User: The target is a Gfo/Idh/MocA family oxidoreductase from Thomasclavelia.

Target sequence: MFRYGILSTASIIDRFIAGIRESQDSYVQAIASRNLETAKKAAKRLNIENYYCSYGELLCANNIDIVYIPTINSQHYENCKKALKHHKHVIVEKTFALTVLEAKELFTLAKKIIVF

Starting antibody Fv: VH: DVQLQESGPSLVKPSQTLSLTCSVTGDSISDWPWSWIRKFPGNRLEYMGYVSDSGNTLYNPSLKSRISITRDTSKNQYYLDLNSVTTEDTATYYCANGSLAYWGQGTLVTVSA VL: DIVLTQSPATLSVTPGNSVSLSCRASQSIRTNLHWYQQKSHESPRLLIKAASTRLSGIPSRFSGSGSGTDFTLSINSVETEDFGMYFCQQNKKKPLTFGGGTKLEIK

The two are predicted to dock like this:
Amino acid sequence: MFRYGILSTASIIDRFIAGIRESQDSYVQAIASRNLETAKKAAKRLNIENYYCSYGELLCANNIDIVYIPTINSQHYENCKKALKHHKHVIVEKTFALTVLEAKELFTLAKKIIVF
Amino acid sequence: DVQLQESGPSLVKPSQTLSLTCSVTGDSISDWPWSWIRKFPGNRLEYMGYVSDSGNTLYNPSLKSRISITRDTSKNQYYLDLNSVTTEDTATYYCANGSLAYWGQGTLVTVSA
Amino acid sequence: DIVLTQSPATLSVTPGNSVSLSCRASQSIRTNLHWYQQKSHESPRLLIKAASTRLSGIPSRFSGSGSGTDFTLSINSVETEDFGMYFCQQNKKKPLTFGGGTKLEIK
């Protein structure tokens, strides 16, 4: 049973979460936002039991196997790197705006990144 | 590698504030949540609370009115303040990262007249 | 709060024998149960996360099992270095809570 953490409250996550819930081997463990009320509202709207008011809380949690990151920008590059350092599998949307050095660093850390 | 080290007084008088520092090396404290845990005589562990990477805090309700966890990102340190201590607050205090995978060595704080 | 009840409180064993330590949760925590070892004068060491996932560097004689409310830490062929305290810990719901511990001692 794979436990997903969602690292955003943007509306594009709805399709991804619906896909997880069609699976028999996965569920959404938690969602995070940098704002507590935003995370709480998203968790309620999406029927997710756990929410965090910081990305670092989700990324270090021992009860999450896979982290979904809807977009990669300079901030989400750092979150992707942090998730990999904590041995999470990472699923990212298209990797916009990565430098060659950033891409090399992620490949060095990662054995498993899935990019949409 | 992440390393954590507690520091502060080993003896505190009842009714005073217990103040401890956790110094972190090997990672930036602004990136992660950081925790305080204590172990009482008799080996009971109590999770006290954390400060998150965004500066938010969560405290064990058992300590709610007495506990404060703060941080100084420029020193890469975070702090525990426990107000109005009694002898029942005598314990070994540990700092730890948010996943509780890395712990400091622990510091015994005795509350005694 | 989620209460974790560990049994037995003390377990005496001759090195070479196998043991099982129990942790029971007051409500279902699925697999959000983690096991720690604490030897004398040391800080706690995470052994098993998520009920059954052994951390890198932890000997294969340690294994975890269970889900829901009933969890077991098994140590096959106990070695002298294994004596000490063992704690379970849950992160299903805040605040995080620990079990009361099981002391593993030489018989």

Model: Every structure and effect on binding described here comes from computation, not experiment.

User: Numbering each chain sequentially, with H: for heavy, L: for light and no prefix for the target, is it neutral to change H:aspartate 53 to asparagine, H:serine 54 to asparagine and H:serine 99 to threonine?

Model: No, it is predicted to be very detrimental. Originally, H:Asp53 hydrogen-bonds to Ser54 and the Gly56 backbone, while H:Ser99 rests against Cys60 and bonds through its backbone to Asn62. The variant has no reliable bound structure, so the cause is unclear.

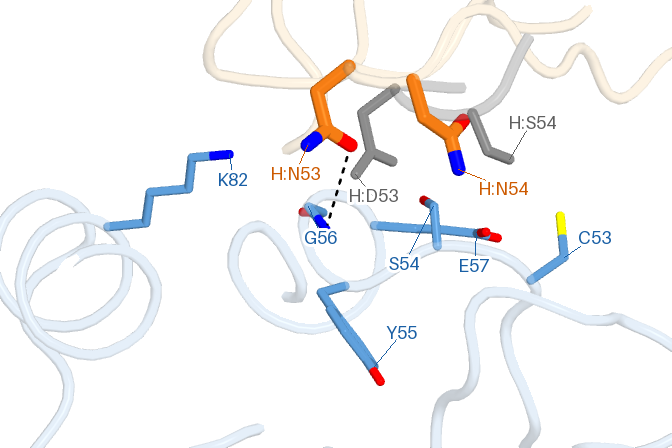
H:Aspartate 53 and H:serine 54 to asparagine, with old side chains gray, new ones orange, and target residues, including Ser54 and Gly56, blue. Each close-up shows one of several predicted models, with close polar atoms joined by dashes; a bond that most other predictions lack is treated as absent in the text.

User: Would skipping H:proline 33 to serine, H:serine 99 to valine and L:threonine 31 to isoleucine mean missing a better binder?

Model: No, predicted binding declines sharply. H:Pro33 normally lies against Gly56, Glu57 and Cys60, and L:Thr31 hydrogen-bonds to Arg3. Isoleucine lacks threonine's hydroxyl, but without a dependable model no single change can be blamed.

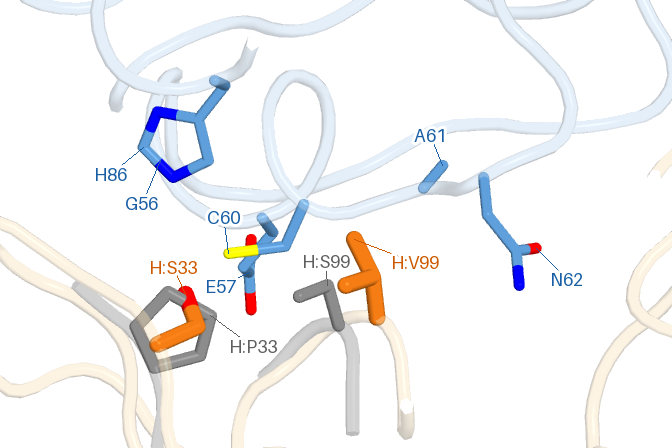
H:Proline 33 to serine and H:serine 99 to valine, near Cys60 and Asn62.

User: What is the net effect of H:serine 99 to isoleucine with L:arginine 30 to valine?

Model: A large predicted loss. Isoleucine may crowd Cys60 and Asn62, and valine may not reach Tyr27 as L:Arg30 does, but the variant's placement is uncertain.

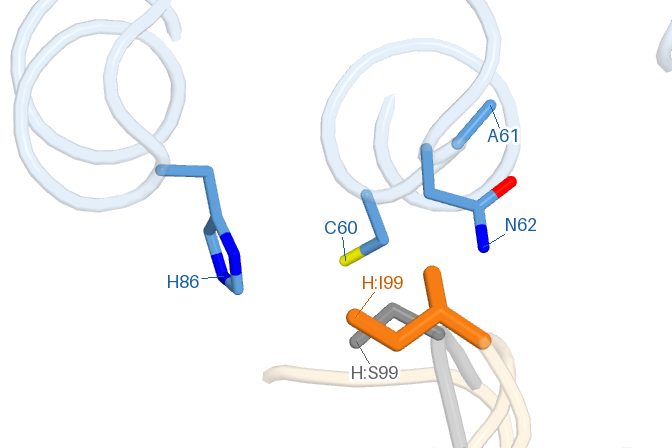
H:Serine 99 to isoleucine, near Cys60 and Asn62.

User: Does H:serine 54 to arginine give a tighter or looser binder?

Model: Neither; predicted affinity is about the same. Serine only grazes the target, whereas arginine lies against Arg34 and Ser54, perhaps offsetting the added contact with charge repulsion. The starting antibody remains the working design.

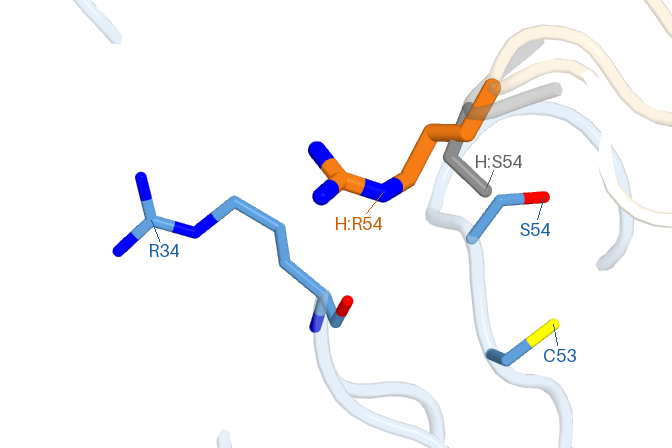
H:Serine 54 to arginine, near target Arg34 and Ser54.

User: How would H:serine 52 to asparagine, H:serine 54 to arginine and L:asparagine 91 to aspartate alter the interaction?

Model: They are expected to strengthen it, and all three enter the working design. H:Asn52 adds a hydrogen bond to Glu57, whose carboxylate suits an amide donor, and H:Arg54 bonds to the Arg34 backbone. L:Asp91 loosens its hold on Asn63 here. The new bonds plausibly explain the gain, though no change earns sole credit.

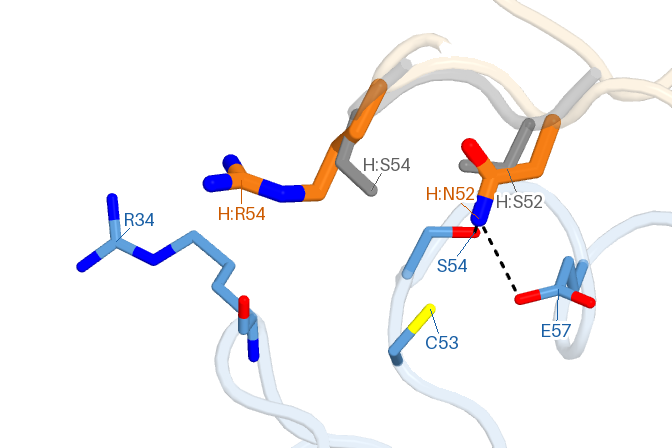
H:Serine 54 to arginine and H:serine 52 to asparagine, near Arg34 and Glu57.

User: Is combining H:aspartate 53 to asparagine, H:serine 99 to arginine and L:lysine 94 to phenylalanine neutral?

Model: No, computed binding suffers badly, and no trustworthy complex emerges. Phenylalanine cannot replace the salt bridge from L:Lys94 to Glu57, and the other changes may disturb bonds to Ser54, Gly56 and Asn62.

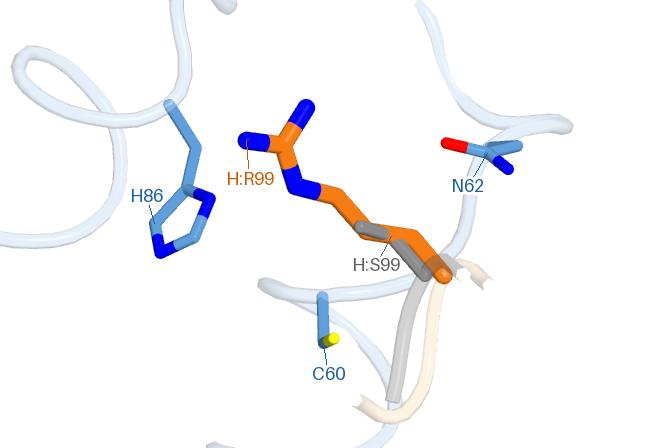
H:Serine 99 to arginine, near Cys60, Asn62 and His86.

User: If I pass over L:lysine 92 to asparagine, do I miss a better binder?

Model: Yes, it is predicted to bind better and joins the working design. A salt bridge to Glu49 gives way to a bond from the L:Asn92 backbone to Asn50, and L:Asn32 gains one to Arg3. Exposed salt bridges often contribute little, and the shorter residue may let the loops settle better.

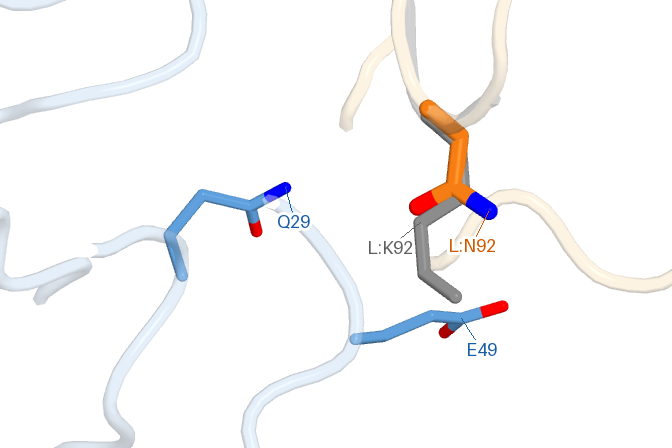
L:Lysine 92 to asparagine, near Gln29 and Glu49.

User: What is the net effect of H:tyrosine 50 to glycine with L:arginine 30 to glycine?

Model: A loss in predicted binding. H:Tyr50 no longer hydrogen-bonds to and covers Glu57, and the L:Arg30 contact with Tyr27 disappears. L:Asp91 also loses contacts it had regained with Asn63. Gains elsewhere apparently cannot replace the missing side chains.

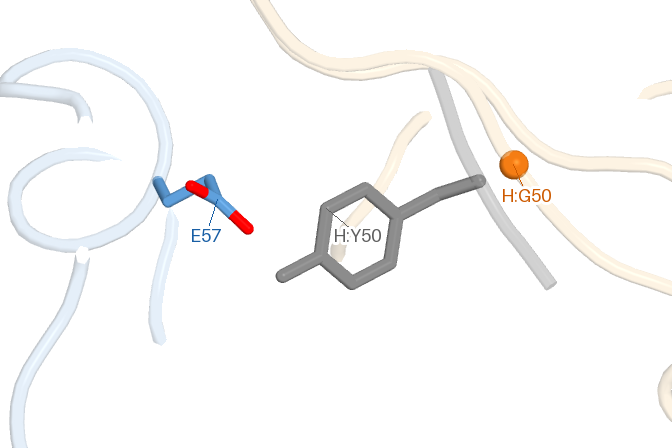
H:Tyrosine 50 to glycine, near Glu57.

User: Is binding tighter or looser with H:proline 33 to leucine, H:asparagine 52 to phenylalanine and H:asparagine 56 to aspartate?

Model: Much looser, as modelled. H:Leu33 keeps only Cys60 of proline's partners, H:Phe52 cannot hydrogen-bond to Glu57, and H:Asp56 finds no stable partner. H:Trp32 also loses Leu59 and Lys82, suggesting that the added bulk displaces the heavy-chain loops.

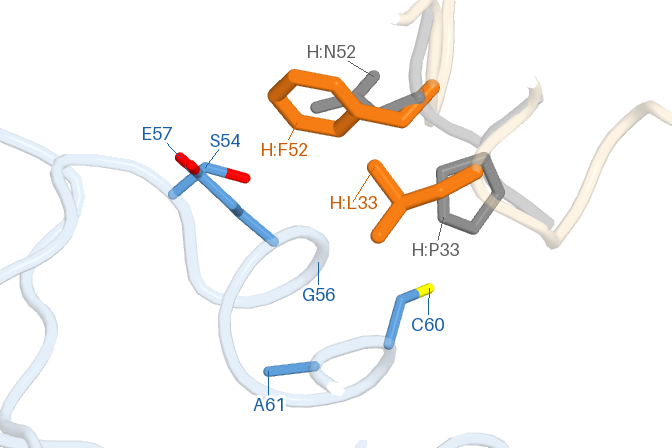
H:Asparagine 52 to phenylalanine and H:proline 33 to leucine, near Glu57 and Cys60, with the old binder overlaid on the new pose.

User: How would H:aspartate 53 to glutamate with L:histidine 34 to glutamine affect the interaction?

Model: They are predicted to strengthen it, and both carry forward. The longer H:Glu53 keeps the bonds to Ser54 and the Gly56 backbone while nestling against Gly56. L:Gln34 eases away from Asn62, and L:Asn32 gains a bond to Tyr27. Either change could be responsible.

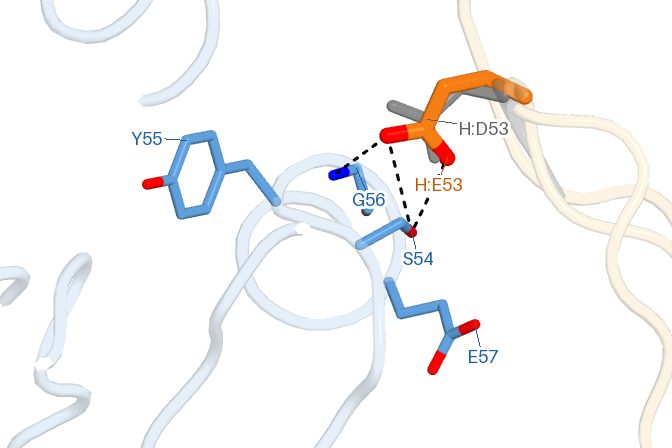
H:Aspartate 53 to glutamate, near target Ser54 and Gly56.

User: How would you describe the impact of L:asparagine 32 to aspartate?

Model: Negative, by prediction. L:Asn32 hydrogen-bonds to Arg3, Tyr27 and Gln29, whereas aspartate turns to Asn63, where L:Asp91 loses contact. Despite gains nearby, this network seems to need an amide, which both donates and accepts hydrogen bonds.

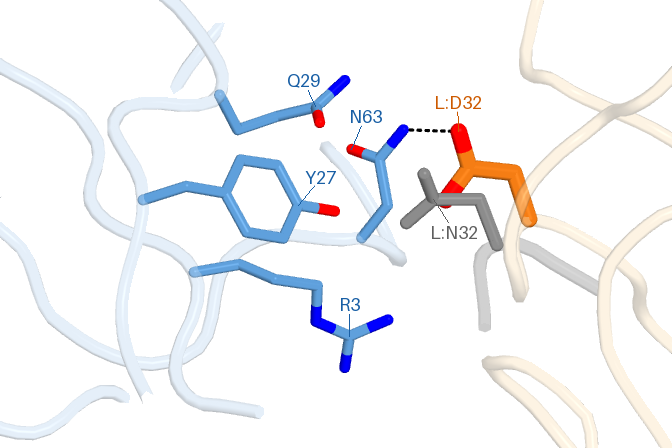
L:Asparagine 32 to aspartate, near Arg3, Tyr27, Gln29 and Asn63.

User: Is L:aspartate 91 to serine neutral for binding?

Model: No, it is computed to be detrimental. Its own backbone still bonds to Asn63, but the packing and the bond to the Asn63 backbone vanish, probably because serine is too short.

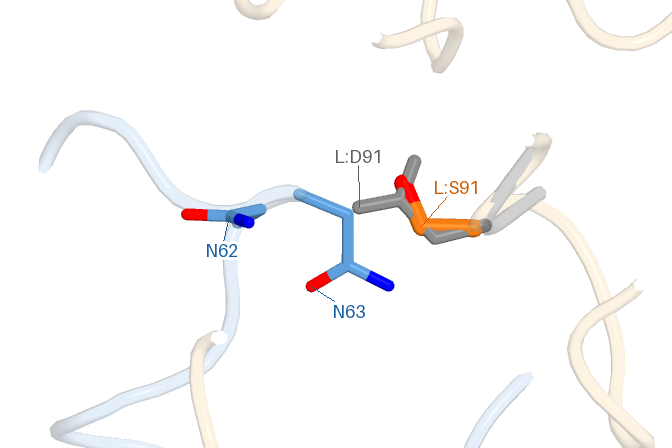
L:Aspartate 91 to serine, near Asn62 and Asn63.

User: Would omitting H:serine 99 to glycine, L:threonine 31 to alanine and L:aspartate 91 to tyrosine cost me a better binder?

Model: No, expected binding drops steeply, with no convincing bound arrangement. L:Thr31 only brushes Arg3, so likelier causes are tyrosine crowding Asn63 or glycine loosening the loop that bonds to Asn62.

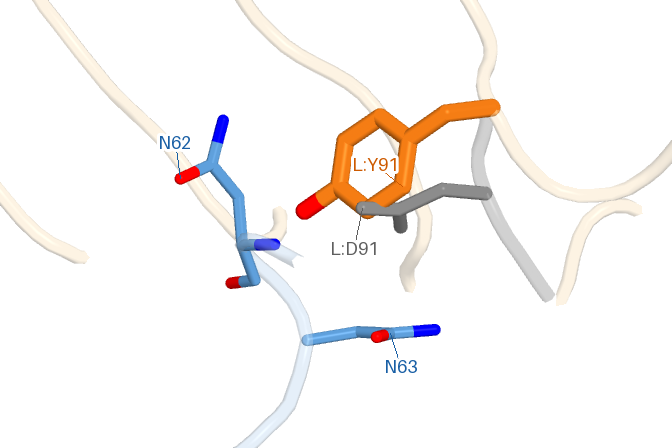
L:Aspartate 91 to tyrosine, near Asn62 and Asn63.

User: What is the net effect of H:leucine 58 to aspartate, L:glutamine 34 to glycine and L:lysine 94 to arginine?

Model: A predicted gain, so the working design takes all three. L:Arg94 stays against Tyr52 and adds a bond to the Tyr51 backbone and a salt bridge to Glu57, as its broad guanidinium group allows. The other two make no lasting contact but may help indirectly, as L:Lys49 now meets Asn62.

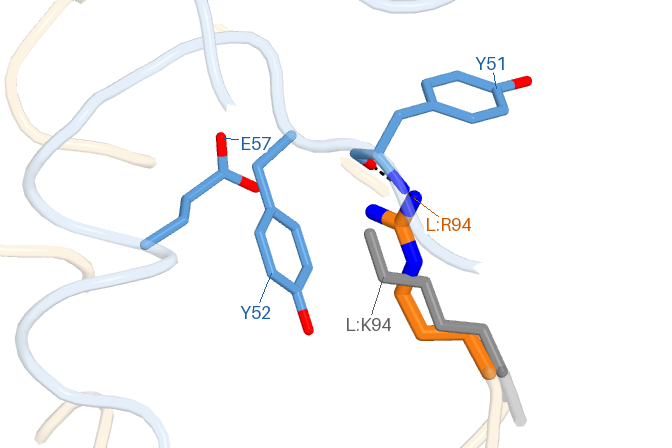
L:Lysine 94 to arginine, near Tyr51, Tyr52 and Glu57.

User: Is binding tighter or looser with H:proline 33 to leucine, L:arginine 30 to leucine and L:alanine 50 to tryptophan?

Model: Far looser, by prediction. Leucine may fit poorly in proline's place against Gly56, Glu57 and Cys60, and tryptophan may crowd Arg3, but the structure is too uncertain to tell.

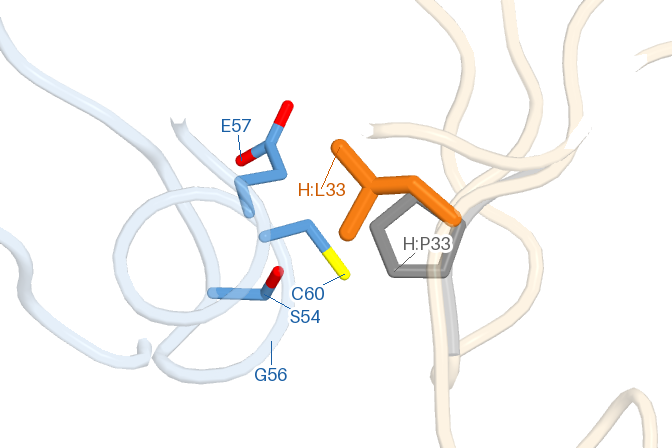
H:Proline 33 to leucine, near Gly56, Glu57 and Cys60.

User: How would H:tryptophan 32 to asparagine, H:asparagine 52 to lysine and L:arginine 30 to methionine alter the interaction?

Model: They are expected to weaken it greatly, leaving no well-defined complex. H:Trp32 spans Gly56, Leu59, Cys60, Lys82 and His86, a surface asparagine is unlikely to cover. Disturbed contacts at Glu57 and Tyr27 may contribute.

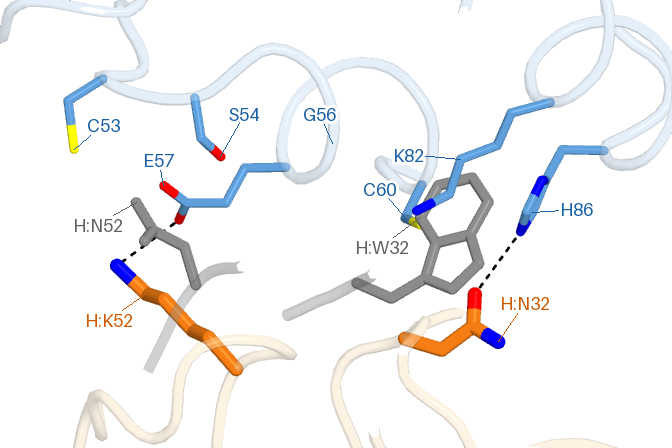
H:Tryptophan 32 to asparagine and H:asparagine 52 to lysine, near Glu57, Cys60 and Lys82.

User: How would you describe the impact of H:asparagine 52 to serine, H:arginine 54 to threonine and L:aspartate 91 to asparagine?

Model: Strongly negative, as modelled. H:Ser52 loses Glu57 and H:Thr54 loses Arg34 and Ser54, while H:Trp32 packs less fully and the L:Arg94 salt bridge breaks. L:Asn91 preserves the Asn63 contacts, which suggests the heavy-chain changes matter more.

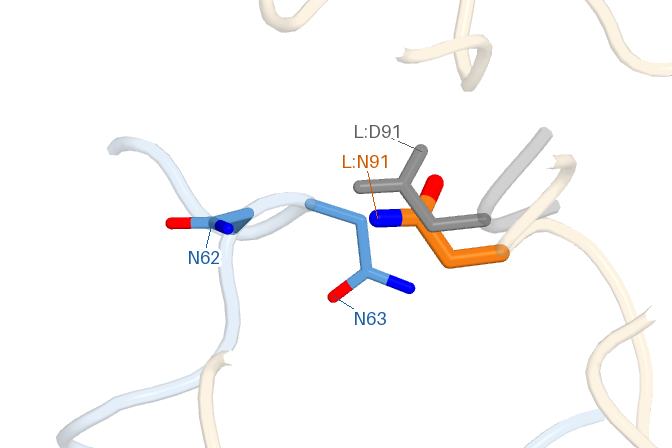
L:Aspartate 91 to asparagine, near Asn62 and Asn63.

User: Which design is best overall?

Model: The working design carrying H:Asn52, H:Glu53, H:Arg54, H:Asp58, L:Gly34, L:Asp91, L:Asn92 and L:Arg94. It is predicted to bind far better than the start, with a confidently modelled interface.

Its sequence: VH: DVQLQESGPSLVKPSQTLSLTCSVTGDSISDWPWSWIRKFPGNRLEYMGYVNERGNTDYNPSLKSRISITRDTSKNQYYLDLNSVTTEDTATYYCANGSLAYWGQGTLVTVSA VL: DIVLTQSPATLSVTPGNSVSLSCRASQSIRTNLGWYQQKSHESPRLLIKAASTRLSGIPSRFSGSGSGTDFTLSINSVETEDFGMYFCQQDNKRPLTFGGGTKLEIK

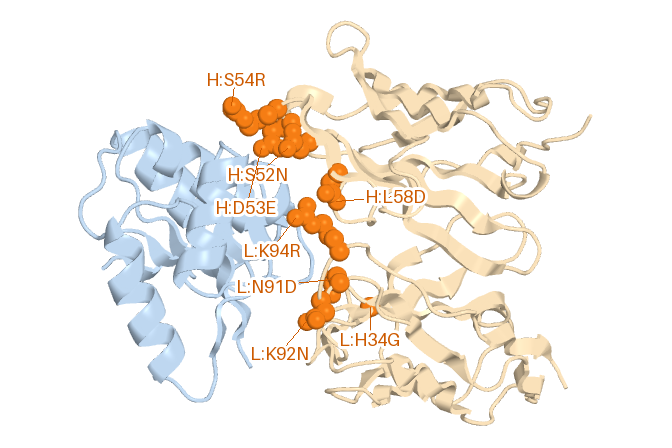
The final complex, with the target pale blue, the binder pale orange and side chains differing from the start as orange spheres.

User: What does this target want from a binder?

Model: The predictions favor a large aromatic at H:32 and compact proline at H:33 against the helical surface around Gly56 and Cys60. They favor surrounding Glu57 with hydrogen-bond donors and positive charge, from H:Tyr50, H:Asn52 and L:Arg94, with an acid at H:53 for Ser54. On the light chain, they prefer an amide at L:32 for Arg3, Tyr27 and Gln29, aspartate over serine at L:91 for Asn63, and asparagine over lysine at L:92.

They argue against an acid at L:32, stripping the aromatic contacts, or adding bulk at H:33 and H:52. Every variant replacing H:Ser99 or L:Arg30 also fares worse, although neither is ever changed alone.